# Review of a minibinder against a Bacteroides mobilization domain protein

The starting design is an 88-residue minibinder that lies against a mostly helical site on a mobilization domain protein from Bacteroides. The target sequence may cover only one domain of that protein. Nothing here has been measured; all structures and outcomes are computed predictions.

Target: MESATDNIYASGGLIAKKDRIQCIRSQINRSNEELNRINEKLGAKDTPLEEWLRLSDIRGSLMVSIHQKEEELSRLTDSRRLDQPKRANYNY

Starting design: MSLLEKIKRKLKKALKKGREWAENNTLTKEQAEKQMKIIEKLMKEAKKVGAKILYRILKVLYNWLYFFLKFGISFNDPYFWDLLEDYV

Predicted starting complex, target first:
Amino acid sequence: MESATDNIYASGGLIAKKDRIQCIRSQINRSNEELNRINEKLGAKDTPLEEWLRLSDIRGSLMVSIHQKEEELSRLTDSRRLDQPKRANYNY
Amino acid sequence: MSLLEKIKRKLKKALKKGREWAENNTLTKEQAEKQMKIIEKLMKEAKKVGAKILYRILKVLYNWLYFFLKFGISFNDPYFWDLLEDYV
């Protein structure tokens, strides 16, 4: 059990983790592209107040989402996630 | 003075204070926490009287403080304070 099953199990876990990492990176990239477009409009002098307020709300939500995804990505790529206290640099 | 005008006056003061903190780089975490509580109260009052634009401006200022407190991030939009103050 341990030798063969552990190898298959560990191998399957690494593949799923790699896919999850790529999914999160893609989501962050798309979110950053949208954030760039929003920041251009927020920086424009002629943006009406109503549009500015709407875009500002979207920017806030997007930045929170990006931060949460960056935290998840850090956990997935961090060799210290063996959870031991001596590897306890997990602010954020 | 009406409740709406009282909210506007307090918002004007909050925007002036926020601009001073941003321009002088003097905002502390304690100041942000205290100011967020004040703004939260104003948001509830604005919502109660149906002042939708004031509520949304208050929310922008609340979020500016929140991102400073939580993430150490300060938005540096070129017209941030001027735009908000022009509408109050």

The binder's third helix runs along a target helix. Binder R56 forms a salt bridge with target E50 and joins binder I57 against target L53. Further along, binder K59 pairs with target D57, V60 rests on target W52, F67 covers target G60, M63 and V64, and F71 meets target H67.

In the binder loop that follows, F75 lies on target R59 and M63, D77 pairs with that same arginine, and Y79 touches target K45. The binder's fourth helix sets F80 and L83 against target W52, and Y87 against target L49.

Each round mutates the template, meaning the best design so far, and is compared with it. All mutations are in the binder.

Round 1. The predicted outcome of V60A, D77N and L83P for engagement of the target is a loss. The variant has no reliable pose, so its contacts cannot be read. Alanine offers target W52 less surface than valine, asparagine lacks the charge that pairs with target R59, and proline may distort the fourth helix where it meets W52. Any of these could be responsible.

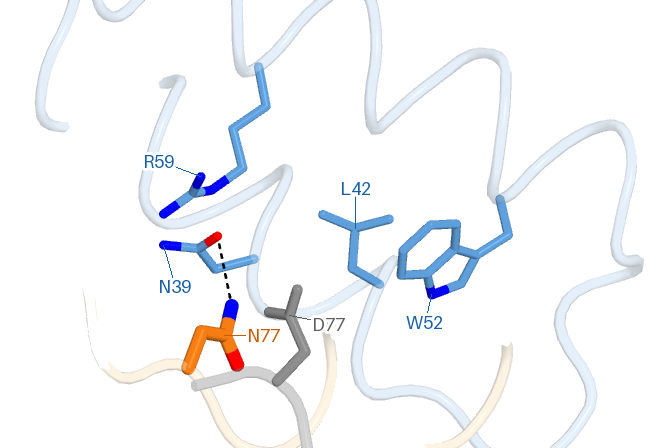
D77N beside target N39, L42, W52 and R59, with the old side chain in gray, the new one in orange and the target's residues in blue. Throughout, dashed lines are the polar contacts of just the one model drawn; the text counts only contacts that most of the models share.

Round 2. With I57V in place, the binder is expected to bind worse. Isoleucine in the third helix rests on target L53, while the valine variant cannot be placed with confidence. Valine is one carbon smaller, so it may fill this hydrophobic contact less well.

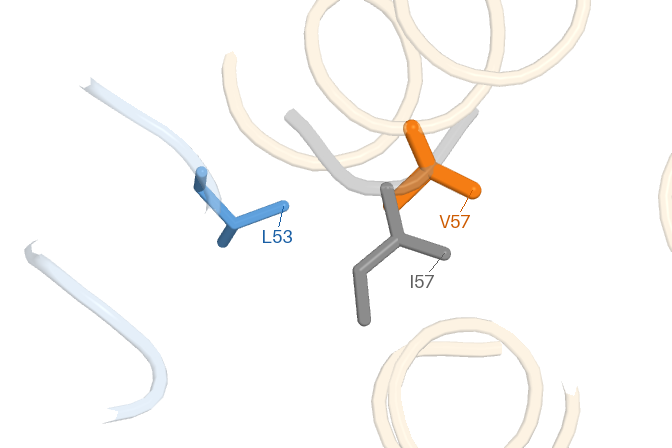
I57V beside target L53.

Round 3. Bearing D77E and F80M, the binder is predicted to bind more strongly. Glutamate keeps the loop's salt bridge with target R59, and methionine takes over the fourth helix's contact with target W52. A longer acid may reach the arginine more easily, and a flexible methionine may fit the tryptophan better than a rigid ring does. Their shares cannot be separated, and both enter the template.

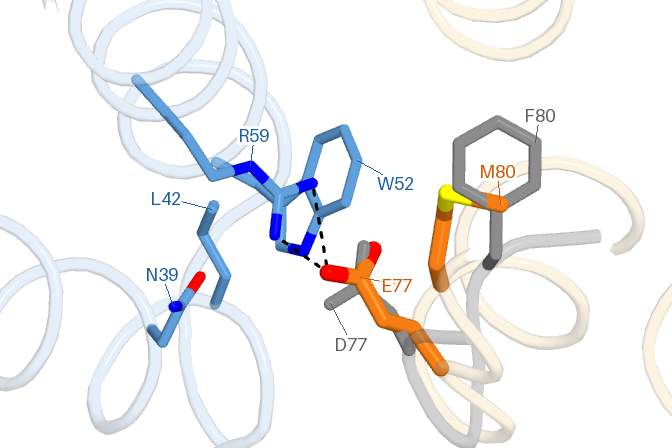
D77E and F80M with target N39, L42, W52 and R59.

Round 4. Should Y79A be made, recognition of the target is predicted to deteriorate. The tyrosine lies against K45 in a target loop, whereas alanine makes no lasting contact. The ring probably supplies useful surface that a methyl group cannot replace.

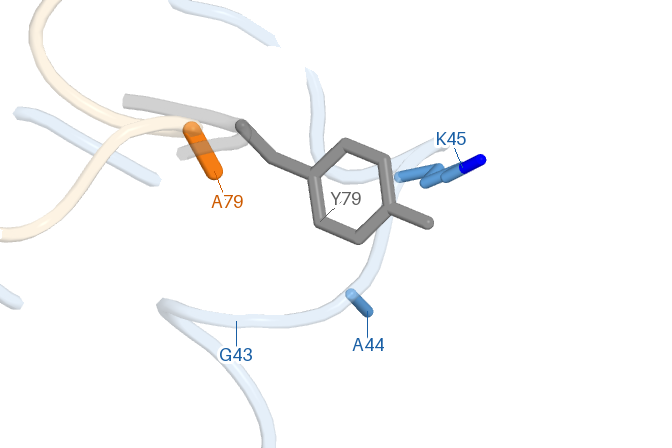
Y79A beside target G43, A44 and K45.

Round 5. The computed outcome of W64F is an improvement in engagement. Neither ring holds a steady contact with the target, so the contacts do not explain the gain. The smaller ring might help the third helix settle within the binder, but that is conjecture. W64F joins the template.

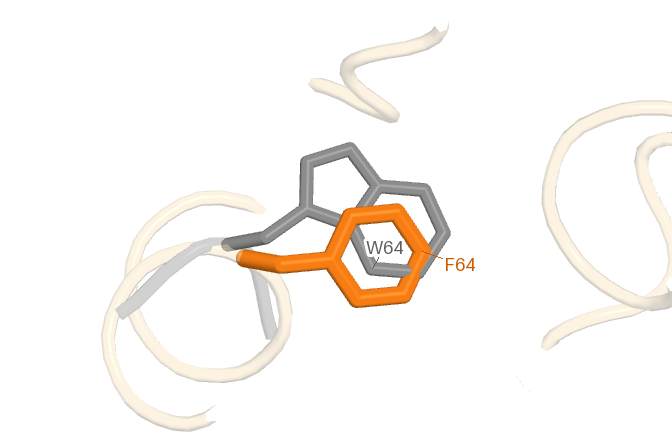
W64F, with no target residue near enough to be drawn.

Round 6. With V60I, F75Y and Y87W in place, predicted binding is far worse. No dependable pose emerges. The original residues touch target W52, the R59 and M63 pair, and L49 respectively, and each replacement is larger. Crowding is a plausible cause, though it cannot be assigned to one position.

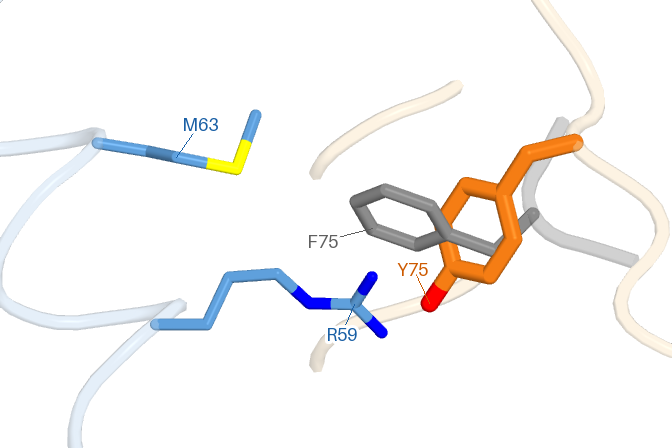
F75Y beside target R59 and M63, with the variant laid onto the template's pose.

Round 7. Carrying K70E and E77N, the binder is modelled as binding less strongly. Binder K70, at the far end of the third helix, touches target H67 in the template, and glutamate gives up that contact. N77 trades the salt bridge with target R59 for a hydrogen bond to the backbone of target L42. Binder Y79 also gains hydrogen bonds to the backbone of target K45 and T47, and a contact with W52. These additions apparently fail to offset the losses.

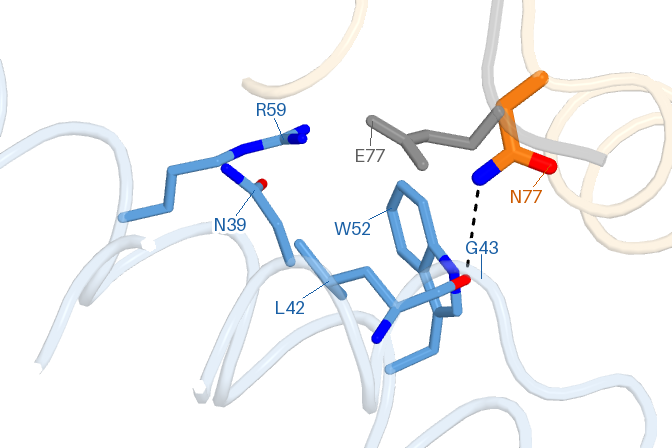
E77N among target N39, L42, G43, W52 and R59.

Round 8. If K59E is made, recognition is expected to deteriorate sharply. The lysine in the third helix forms a salt bridge with target D57, and glutamate puts a negative charge beside that aspartate. This lone mutation is good evidence that the pairing matters, although lost attraction and added repulsion may both contribute.

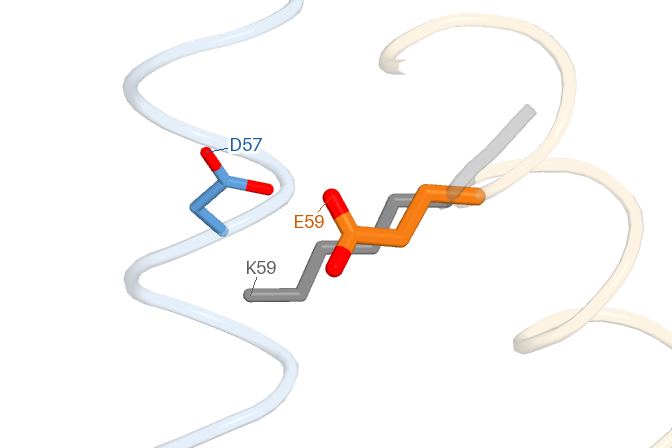
K59E beside target D57.

Round 9. The predicted result of V60I and Y79F is a large loss of engagement. The model finds no convincing placement. In the template, V60 meets target W52 and Y79 lies on target A44 and K45. Phenylalanine keeps the ring but drops the hydroxyl, while isoleucine adds bulk. V60I also appears in round 6, which suggests limited room beside the tryptophan, but it is never tested alone.

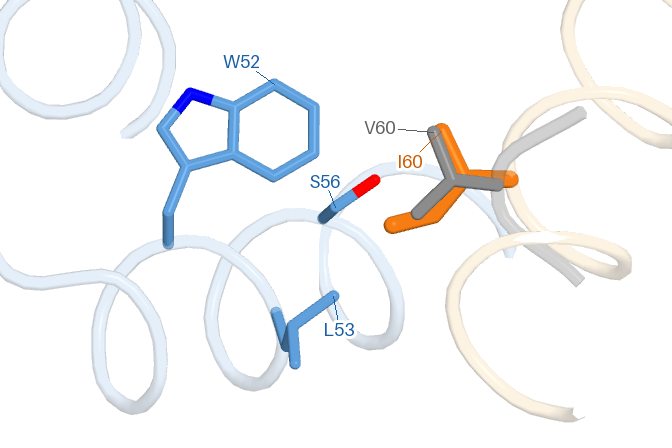
V60I near target W52, L53 and S56.

Round 10. With I57V and E77M, the binder is expected to bind worse. V57 still touches target L53 here, so valine can reach it, even if it fills the space less fully. M77 lies against target N39 and L42 in place of the salt bridge with R59, and binder F75 loses target M63. Since I57V is unfavorable alone, the methionine's own cost is unclear.

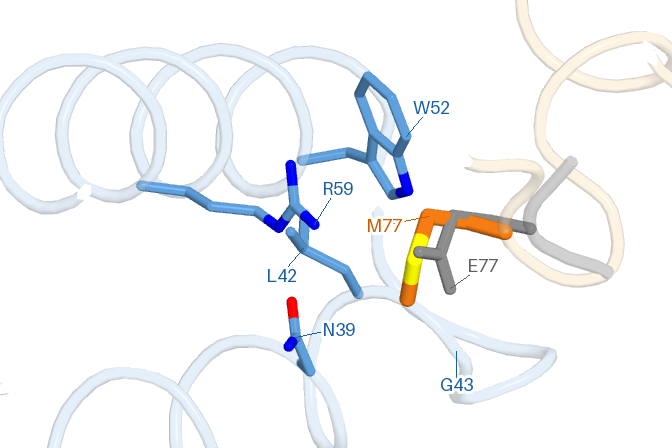
E77M among target N39, L42, G43, W52 and R59.

Round 11. Bearing E77L, the binder has weaker predicted binding. Leucine finds hydrophobic partners in target L42 and W52 but cannot pair with R59, and binder F75 again leaves target M63. This isolates position 77 and suggests that the acid is worth more than the extra packing, perhaps partly because it steadies the loop.

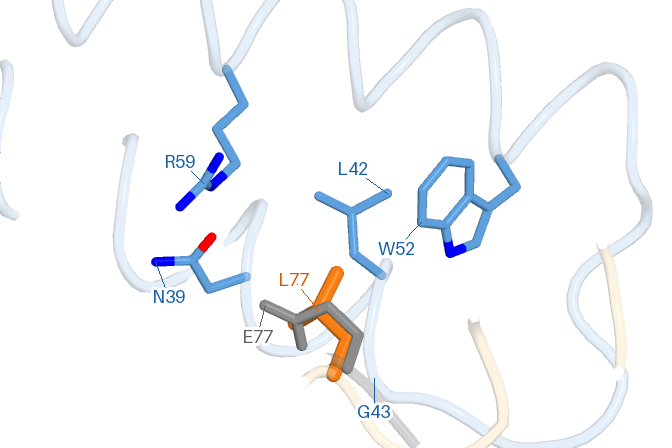
E77L among target N39, L42, G43, W52 and R59.

Round 12. Should I53R and E77Q be made, computed recognition declines. Binder I53, in the third helix, only grazes target L49, E50 and L53. Arginine rests on L49, while binder I57 loses its contact with target L53. Q77 touches target L42 but forms no salt bridge. Glutamine is nearly the shape of glutamate, so the result fits a need for charge, though I53R may share the cost.

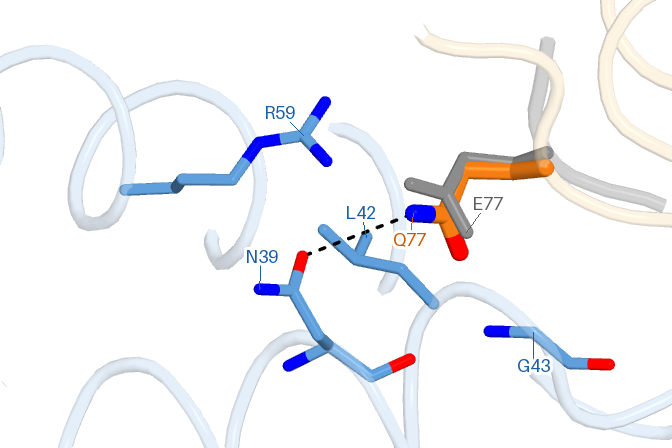
E77Q near target N39, L42, G43 and R59.

Round 13. The modelled outcome of M80V and L83R is a large loss of engagement. The variant's position on the target is uncertain. In the template, both fourth-helix residues cover target W52, and L83 also meets target L49. Valine shortens one side chain and arginine brings charge to a hydrophobic patch, either of which could undo the fit.

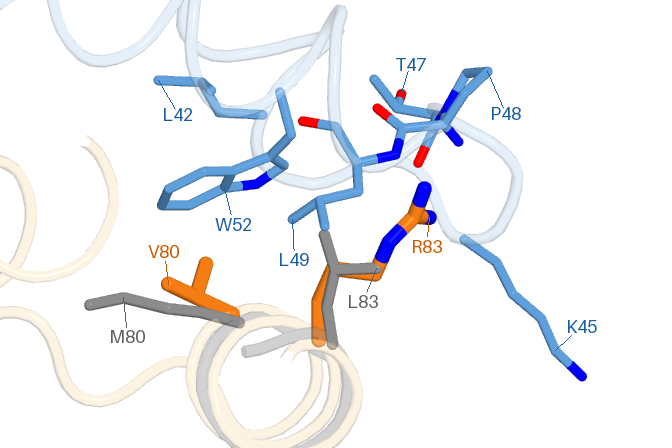
M80V and L83R near target L49 and W52, with the variant laid onto the template's pose.

Round 14. With F71Y and L83Q in place, the binder is predicted to bind far worse. Y71 keeps the contact with target H67, but Q83 no longer holds target L49 or W52. Binder I57 also loses target L53, and binder Y79 loses target A44. The polar glutamine is the likelier cause, since this patch appears to suit a hydrocarbon side chain.

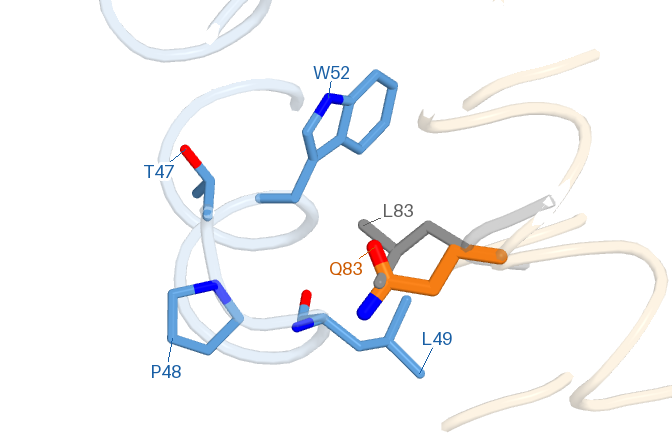
L83Q near target T47, P48, L49 and W52.

Round 15. Bearing F71Y, P78I and Y87A, the binder is expected to bind with about the same strength. Y71 stays on target H67, I78 in the loop only brushes target G43 much as proline does, and A87 still reaches target L49. Binder I73 gains target M63 while binder I57 loses target L53. The mutations may each be tolerated or may offset one another, and none is carried forward. The result strengthens the case against L83Q in round 14.

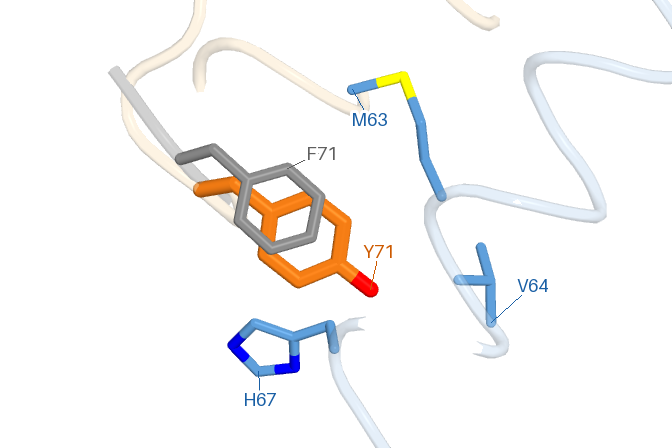
F71Y near target M63, V64 and H67.

Round 16. If I53A is made, predicted recognition deteriorates. The isoleucine's light touch on target L49, E50 and L53 disappears with alanine. Such marginal contacts explain the loss only in part, and the larger side chain may also support the binder's own packing.

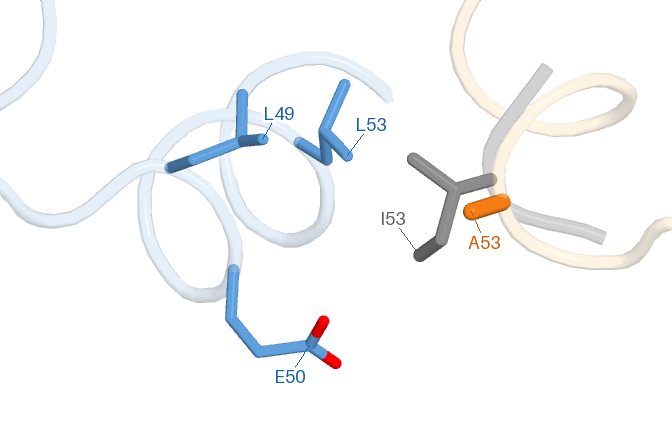
I53A beside target L49, E50 and L53.

Round 17. The computed outcome of Y66H, F67M and K70A, all in the third helix, is a loss of engagement. Position 66 has no stable target contact before or after. M67 keeps target G60 and M63 but loses V64, and A70 lets go of target H67. A broad ring probably suits the flat surface over the glycine, although the shortened lysine could matter as much.

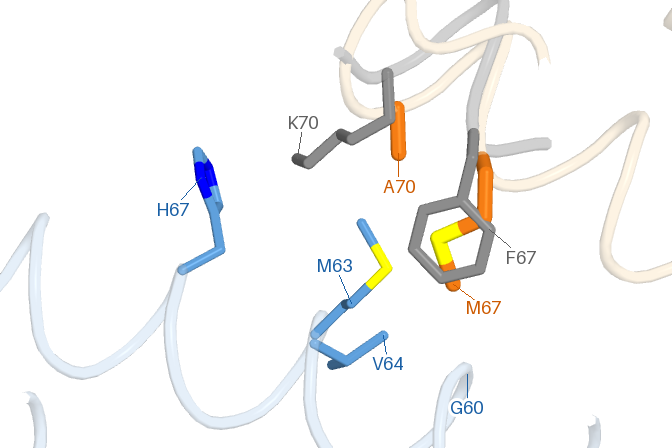
F67M and K70A with target G60, M63, V64 and H67.

Round 18. With K16E, N63D and F71Y in place, the binder is predicted to bind better. Position 16, in the first helix, stays clear of the target, and Y71 meets target H67 as phenylalanine does. Binder N63, in the third helix, has no steady contact, while D63 sits near the like charge of target D57, which would ordinarily be unfavorable. The contacts do not account for the gain, and no one mutation can be credited. All three are kept.

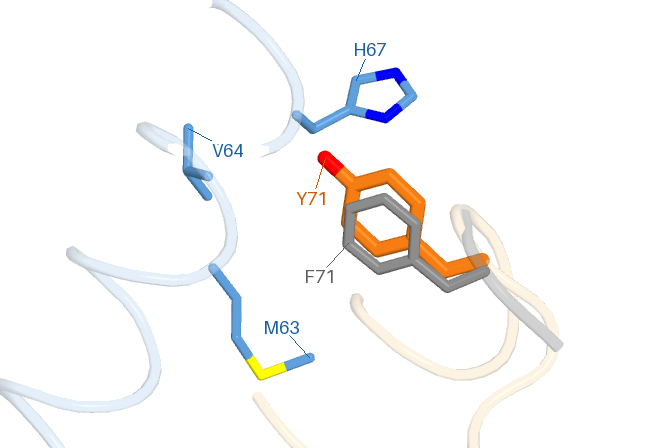
F71Y beside target M63, V64 and H67.

The round 18 design is the best overall, carrying K16E, N63D, W64F, F71Y, D77E and F80M. Its predicted binding is far better than that of the starting design, and its interface is modelled with confidence.

Final design: MSLLEKIKRKLKKALEKGREWAENNTLTKEQAEKQMKIIEKLMKEAKKVGAKILYRILKVLYDFLYFFLKYGISFNEPYMWDLLEDYV

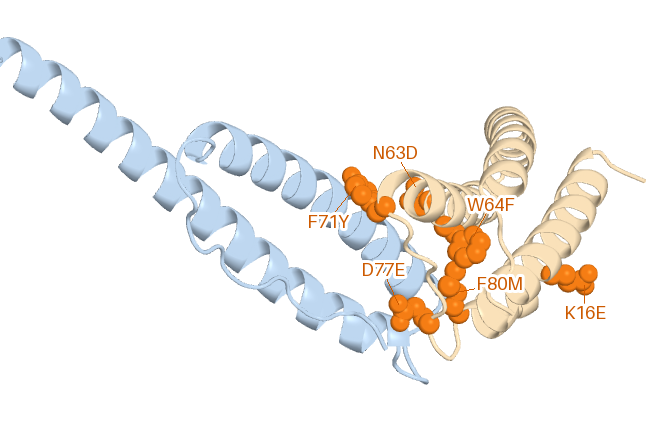
The final complex, with the target in pale blue, the binder in pale orange and the side chains that differ from the start as orange spheres.

The predictions favor a hydrophobic cover for target W52 and L49, supplied by binder V60, M80, L83, L84 and Y87. Position 83 appears to need a nonpolar side chain, since every variant with proline, arginine or glutamine there fares worse. Valine is the safest choice at 60, although its replacements are only tested alongside other mutations. Single mutations support keeping isoleucine at binder positions 53 and 57, near target L53, and a large side chain such as tyrosine at 79, against the target loop. Further along the site, the best design keeps aromatic rings at binder 67, 71 and 75, over target G60, M63, V64 and H67.

The predictions also favor matched charges around that cover: lysine at binder 59 for target D57, and an acid at binder 77, glutamate in the best design, for target R59. Binder R56 pairs with target E50 in both the starting and final designs but is untested. The changes to avoid are an acid at 59, a neutral residue at 77 even when it makes new contacts, a polar residue at 83, and smaller side chains at 53, 57 or 79.